Side-chain substitutions in a minibinder against a Serinicoccus DUF3263 protein

The starting design was a 94-residue minibinder that rested mainly through its second and fourth helices on a DUF3263 domain-containing protein from Serinicoccus.

Target sequence: MGAASHVQQVEPPAGLSARDQEILDFENRHWTYAGSKEQGIKDLFDLSSTRYYQLLNQLIDNEAALAYKPLLIKRLRRDRSRRQRARSMRRLGMQS

Starting binder: SEEDEGVSDEELEELKEELRSIIRELKGYSLDSPEGERIADRIIDLVREVARRSHRRALRLLDLLTAEFEGDPEAEGLVDAVSIMIEMEYAAQQ

Here is the predicted structure of the unmutated complex.
């Protein structure tokens, strides 16, 4: 299919596809769907929920994604680190 | 109970049993298979519905999922995906 007709006027950051940008924009927007977020993900991206969140998980480690949506990516990294730390504390015998 | 903000303790135990059953079914497939993906979607759906009612109770389901796949690198992506979904649902409620 043809080019995106340069609708964005600005080229996507290197290492971040147009779909990746749209996913990040979708998460950064406040939205409502008549059905569900799952249905919106299928309608907008033609992805299952599993694949959508797997892609988003890969984007957390993508430095271009961090540059594009820093507050979102920093929050997601912090949350993942917190969970990993809780697991480590359980292994060290600090289990509550 | 102080944790009864939208999901009672009894409902949480039922949801845990449902989640365990889905996990057992998932372990019969590769996560890269169409069947595994479909079953993983059921896990995400279950936890999302709980997350919309109680962030804290959804995190309890995530803990169960994490424990069930402890030491399984193939499943780490799914666990992380569920964690991200819970945080996105919480953010949407702000």
């Amino acid at each position: 299919m043809g080019a995106a007709s340069h609708v964005q006027q600005v080229e996507p950051p290197a290492g971040l596809s147009a779909r990746d940008q749209e996913i990040l924009d979708f998460e950064n927007r406040h939205w409502t769907y008549a059905g569900s977020k799952e249905q919106g993900i299928k309608d907008l991206f033609d992805l299952s929920s599993t694949r959508y969140y797997q892609l988003l998980n890969q984007l957390i480690d993508n430095e271009a994604a961090l540059a594009y949506k820093p507050l979102l990516i920093k929050r997601l990294r912090r949350d993942r680190s917190r969970r990993q730390r809780a697991r480590s504390m359980r292994r060290l015998g600090m289990q509550s | 109970s102080e944790e009864d903000e939208g999901v009672s303790d009894e409902e949480l135990e039922e949801l845990k049993e449902e989640l365990r059953s889905i996990i057992r079914e998932l372990k019969g497939y590769s996560l890269d298979s169409p069947e595994g993906e479909r079953i993983a979607d059921r896990i995400i759906d279950l936890v999302r519905e709980v997350a919309r009612r109680s962030h804290r109770r959804a995190l309890r389901l995530l803990d169960l999922l994490t424990a069930e796949f402890e030491g399984d690198p193939e499943a780490e992506g799914l666990v992380d995906a569920v964690s991200i979904m819970i945080e996105m649902e919480y953010a949407a409620q702000q």

Binder helix 2 lay along target residues Ser48 to Tyr53, helix 4 covered the target's Tyr53, Leu56 and Ile60, and helix 3 leaned on its Arg83 and Arg87. All structures and outcomes here come from predictions of the interface, with no experimental support. Each step altered the incumbent, the best design so far.

Step 1 combined A40L and I84F. Binder Ala40 had rested on target Thr50, and Ile84 on target Leu56, Asn57 and Ile60. The pair was predicted to be harmful. The binder shifted, Leu40 made only glancing contact, Phe84 met target Tyr53 and Arg83, and binder Asp41 lost hydrogen bonds to Thr50. Either larger side chain may have crowded the interface.

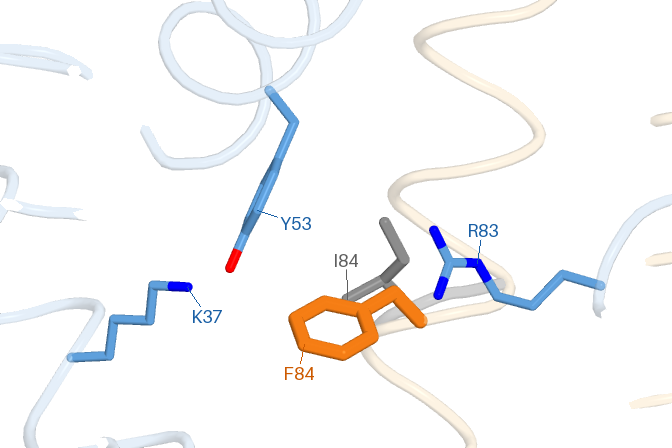
I84F beside target Lys37, Tyr53 and Arg83, with the old binder overlaid on the new pose (old side chain gray, new orange, target residues blue). Here and below, any dashes link polar atoms that lie close in one sampled model; the text counts only contacts that most of the models share.

Step 2 paired R48K with D80H. Binder Arg48 had formed a salt bridge to target Glu38 and a hydrogen bond to Ser49, while binder Asp80 grazed target Asn57. Predicted affinity decreased sharply. The variant could not be placed reliably, so neither substitution could be singled out.

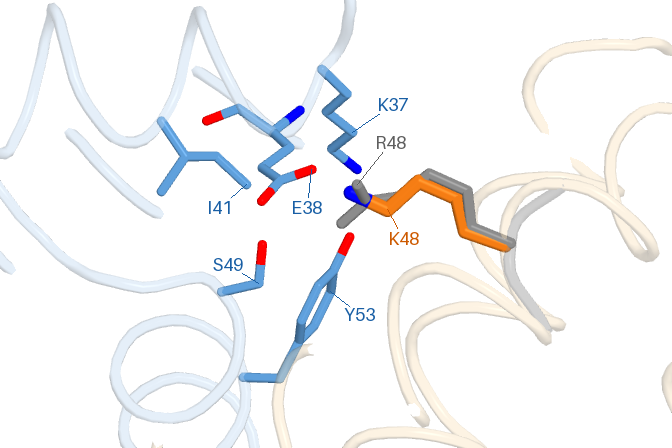
R48K overlaid on the earlier pose, near target Glu38, Ser49 and Tyr53.

In step 3, E37R replaced a glutamate that hydrogen-bonded to target Ser48 and paired with target Arg51. This variant was expected to be a weaker binder. Arg37 found no stable partner, probably because the charge reversal turned attraction to Arg51 into repulsion.

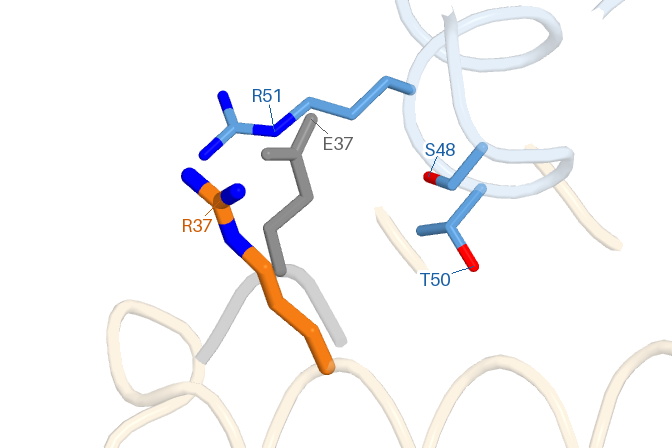
E37R with target Ser48, Thr50 and Arg51.

Step 4, R52N, changed an arginine that only brushed target Lys37. It was predicted to be harmless but brought no gain, and was not kept. Asn52 made no lasting contact, suggesting a peripheral position.

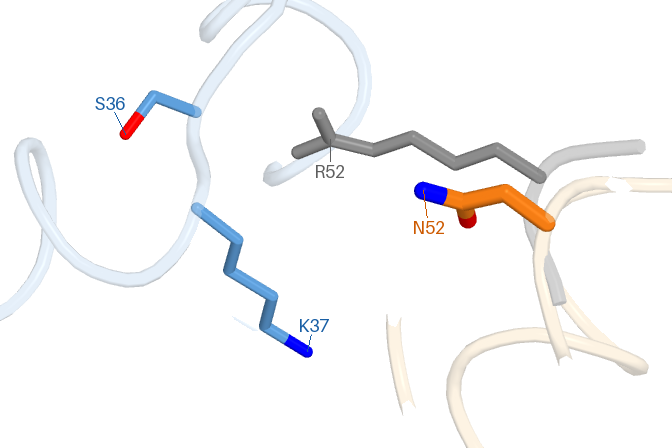
R52N with target Ser36 and Lys37.

Step 5 introduced E87W. Binder Glu87 had formed a salt bridge with target Arg82 while lying against the like-charged target Asp79. Predicted affinity decreased. Trp87 still touched Asp79, but the bridge was gone, and it apparently mattered more than relief from repulsion.

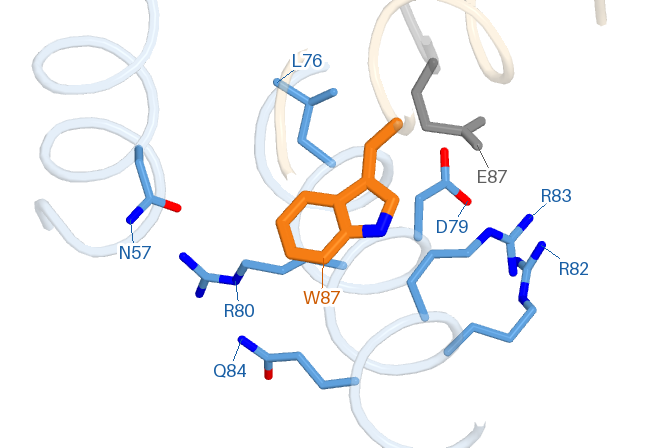
E87W among target Leu76, Asp79, Arg82 and Arg83.

Step 6, D45K, reversed a charge at the fringe of target Ser49. Predicted affinity held about level, and the incumbent stayed. Lys45 scarcely reached target Glu38, probably too loosely to form a useful ion pair.

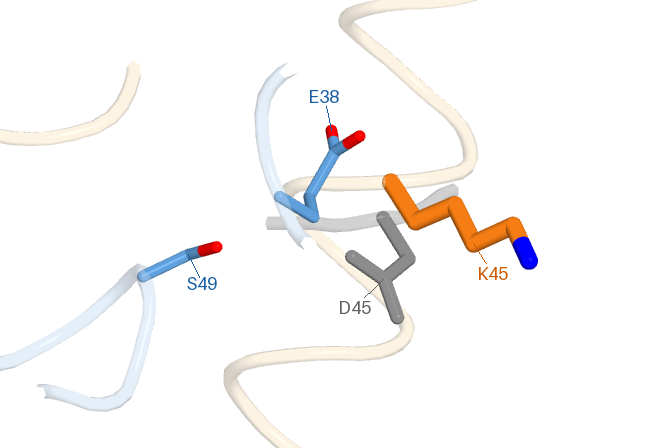
D45K with target Glu38 and Ser49.

In step 7, D63Y replaced a helix 3 aspartate with no consistent target partner. The substitution was predicted to be harmful. Tyr63 had no partner either, so its own contacts did not explain the result, although binder Thr66 lost touch with target Arg87.

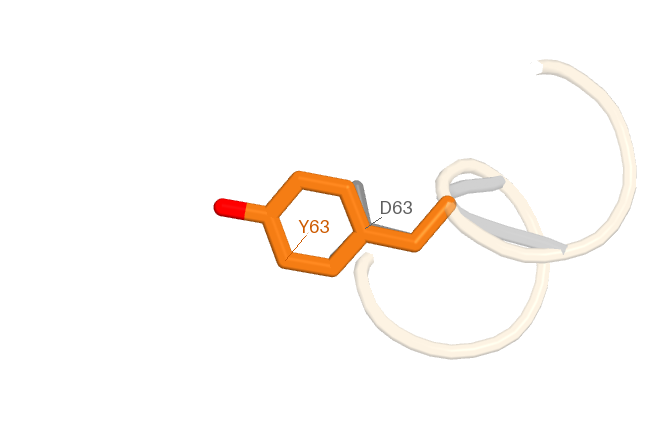
D63Y with the old binder overlaid on the new pose and no target residue near enough to draw.

Step 8, E87R, returned to the glutamate beside target Asp79 and Arg82. A weaker binder was predicted. Arg87 formed a salt bridge with Asp79 in place of the one to Arg82, suggesting that the two pairings were not equivalent, perhaps because this target helix is rich in arginine.

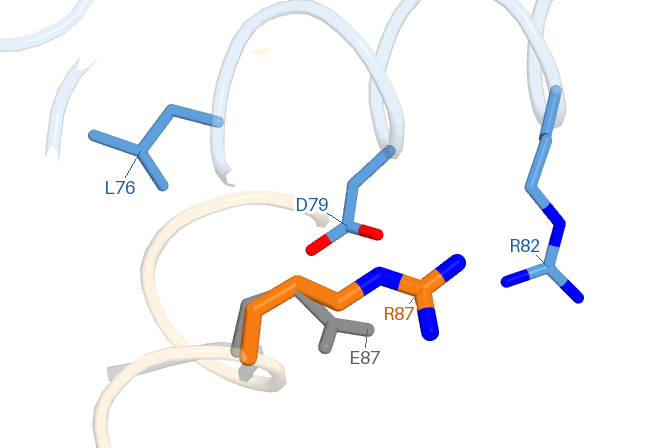
E87R with target Leu76, Asp79 and Arg82.

Step 9 combined A40G and A81G, removing methyl groups that had rested on target Thr50 and Tyr53, respectively. Predicted affinity increased, and this variant replaced the starting design as the incumbent. Both glycines only skimmed those partners, while binder Ser83 gained contact with target Arg83. Glycine usually costs helix stability, but here it may have let the helices settle closer. Neither substitution was tested alone.

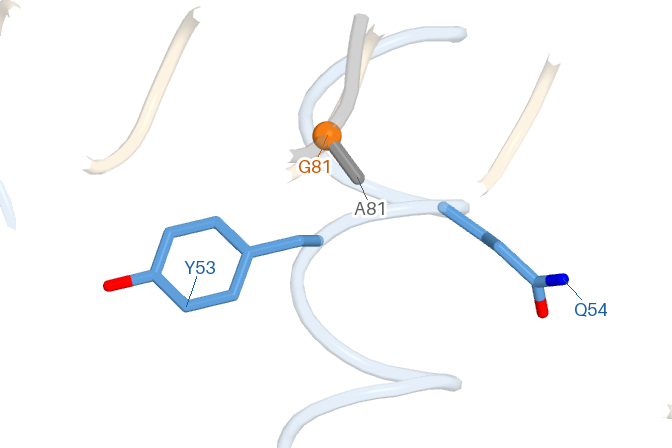
A81G with target Tyr53 and Gln54.

In step 10, D32S replaced a loop aspartate that formed a salt bridge with target Arg51. The change was predicted to be harmless, though it was not carried forward. Ser32 held no steady contact, so the bridge seemed dispensable, as solvent-exposed ion pairs often are.

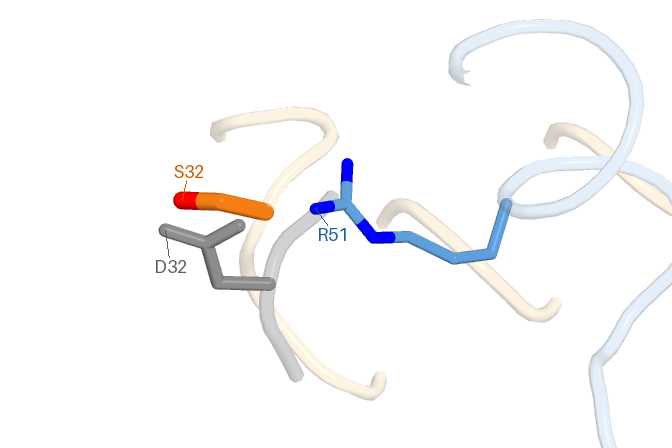
D32S with target Arg51.

Step 11, M88R, changed a methionine lying against target Glu27, Leu72 and Leu76. It was predicted to be helpful and joined the incumbent. Arg88 formed a salt bridge with Glu27 and a hydrogen bond to its backbone. These likely outweighed the lost leucine contacts and the nearby positive charge of target Lys37.

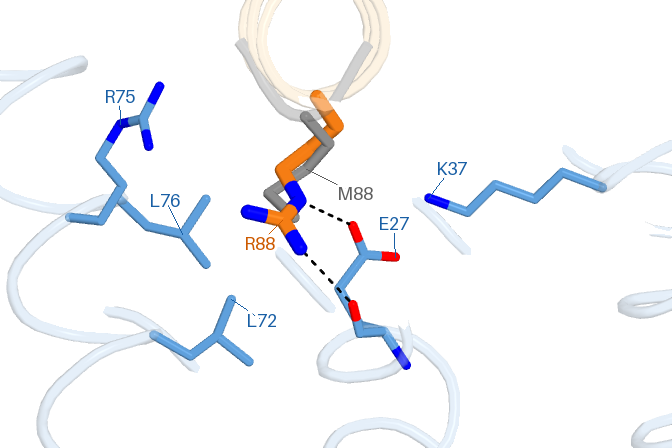
M88R among target Glu27, Lys37, Leu72 and Leu76.

Step 12 made I84L, where the isoleucine now touched target Tyr53, Asn57 and Ile60. Predicted affinity decreased. Leu84 kept those partners and added target Leu56, but binder Asp80 and Glu87 lost packing against target Asn57 and Asp79, respectively. Side-chain shape may have mattered more here than extra contact.

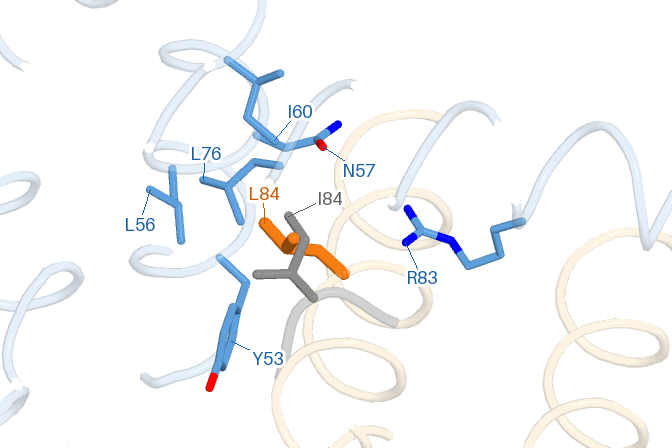
I84L among target Tyr53, Leu56, Asn57 and Ile60.

Step 13, R88Y, replaced the arginine paired with target Glu27. The variant was expected to bind more weakly. Tyr88 lay against target Lys37 and made no bonds to Glu27. Like methionine, it lacked the positive charge that this position appeared to favor.

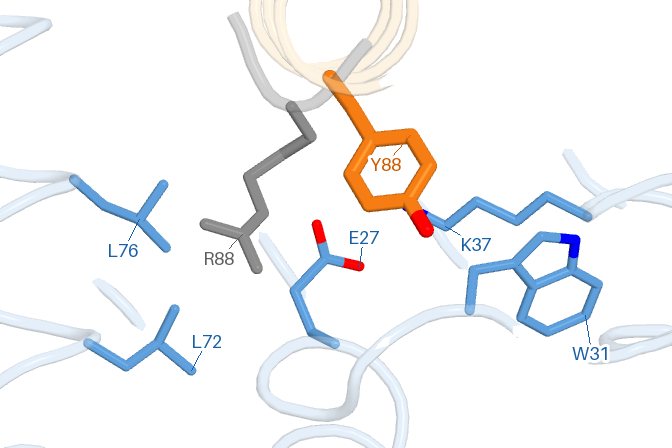
R88Y near target Glu27, Trp31 and Lys37.

In step 14, M85I altered a methionine resting on target Tyr53. The result was expected to be a stronger binder and became the incumbent. Ile85 touched both Tyr53 and target Glu38, and the pose shifted, bringing binder Leu59 onto target Arg90 and binder Leu62 onto target Arg87. The shorter, branched side chain may have favored a seating that engaged helix 3 more fully.

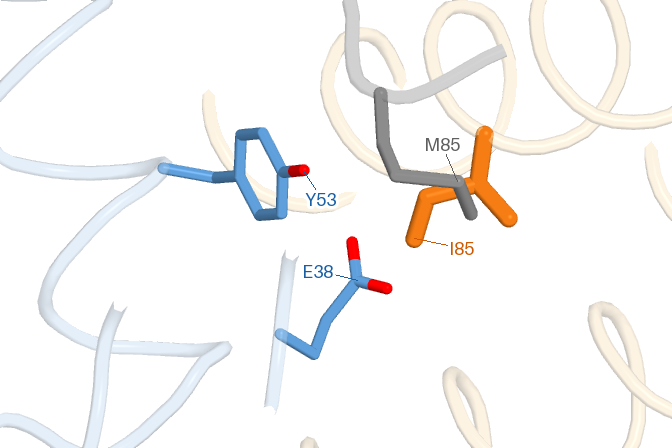
M85I with target Glu38 and Tyr53.

Step 15 introduced E87F at the glutamate still bridged to target Arg82. Predicted affinity fell steeply. Phe87 lay against target Asp79 and Arg82, the binder moved, and helix 3 lost contacts with target Arg87 and Arg90. As with tryptophan and arginine, losing the negative charge was the likely cause.

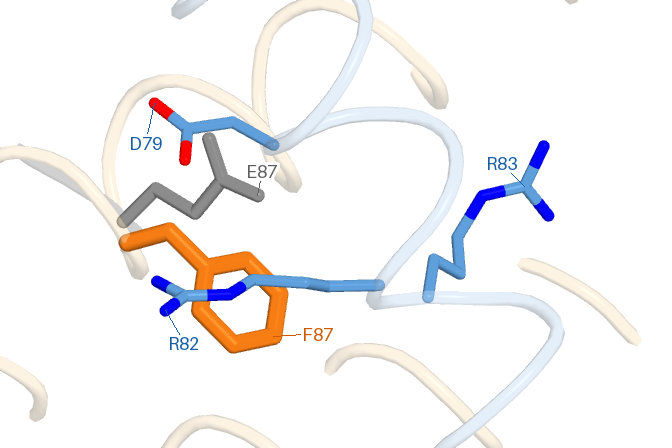
E87F near target Asp79, Arg82 and Arg83, with the old binder overlaid on the new pose.

Step 16, L31A, trimmed a loop leucine that lightly touched target Thr50 and Gln54. Predicted affinity was essentially unchanged, and the incumbent stood. The Ala31 backbone hydrogen-bonded to Gln54, apparently for little net benefit.

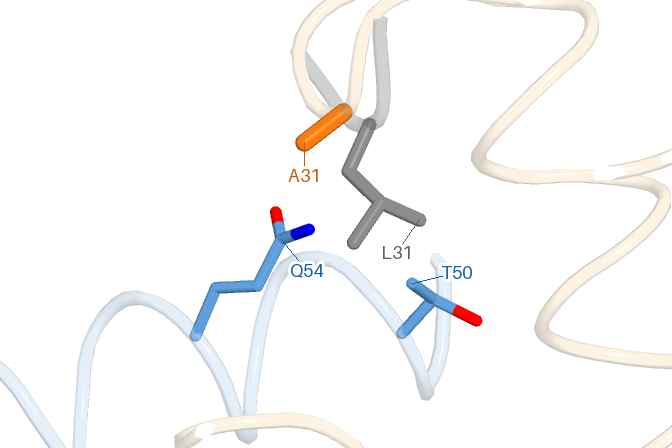
L31A with target Thr50 and Gln54.

Step 17 combined D41H and G77I. Binder Asp41 had hydrogen-bonded to the backbone of target Ser49 and Thr50 and to the Thr50 side chain, while binder Gly77 grazed target Tyr53, Gln54 and Asn57. The pair was predicted to be very harmful. In a shifted pose, His41 merely touched Thr50, Ile77 met Gln54, and binder Glu37 lost its hydrogen bonds to target Ser48 and Thr50. Loss of this network was a plausible cause, though bulk at position 77 may have contributed.

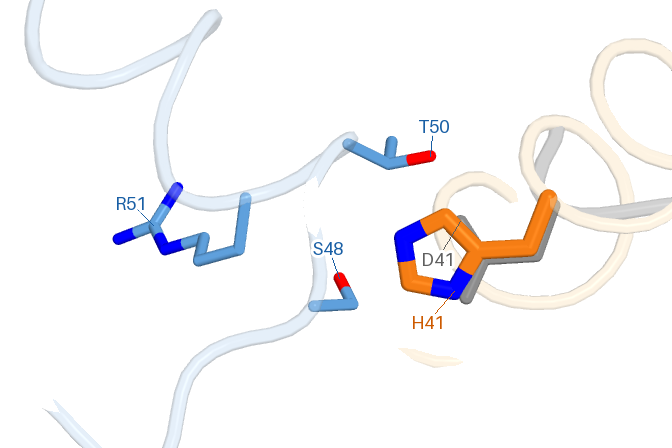
D41H near target Ser48, Thr50 and Arg51, with the old binder overlaid on the new pose.

The best design overall came from step 14 and carried A40G, A81G, M85I and M88R. Its interface was modelled with confidence, and it was expected to be a far stronger binder than the start.

Final binder: SEEDEGVSDEELEELKEELRSIIRELKGYSLDSPEGERIGDRIIDLVREVARRSHRRALRLLDLLTAEFEGDPEAEGLVDGVSIIIEREYAAQQ

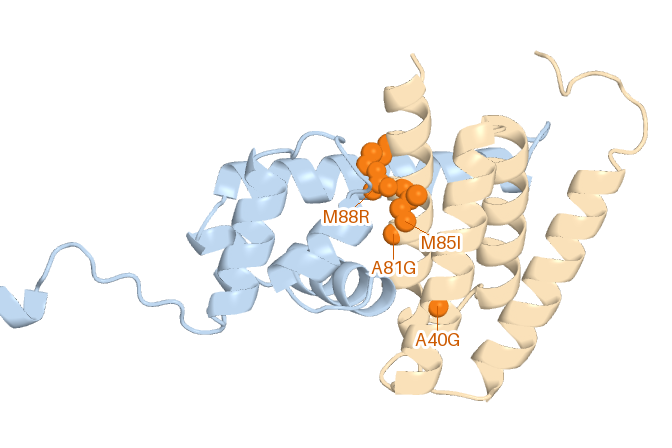
The final complex, with the target pale blue, the binder pale orange and side chains that differ from the start as orange spheres.

Against this target, the predictions favor acidic binder residues at 37 and 41, hydrogen-bonded along target Ser48 to Thr50, and glutamate at 87 facing target Arg82. They favor isoleucine at binder positions 84 and 85 around target Tyr53, and glycine at 40 and 81, judged only as a pair. Arginine suits position 88, which in the final model joined binder Arg48 in pairing with target Glu38. Binder Asp63, Glu70 and Asp80 supplied further salt bridges to the target's arginine-rich helix.

The predictions disfavor reversing the charge at binder positions 37 or 87, placing aromatic residues at 63, 87 or 88, and even exchanging isoleucine for leucine at 84. Added bulk at 40 or 77 and changes at 41, 48 or 80 are suspect, though only from paired substitutions. Positions 31, 32, 45 and 52 tolerated the changes tried.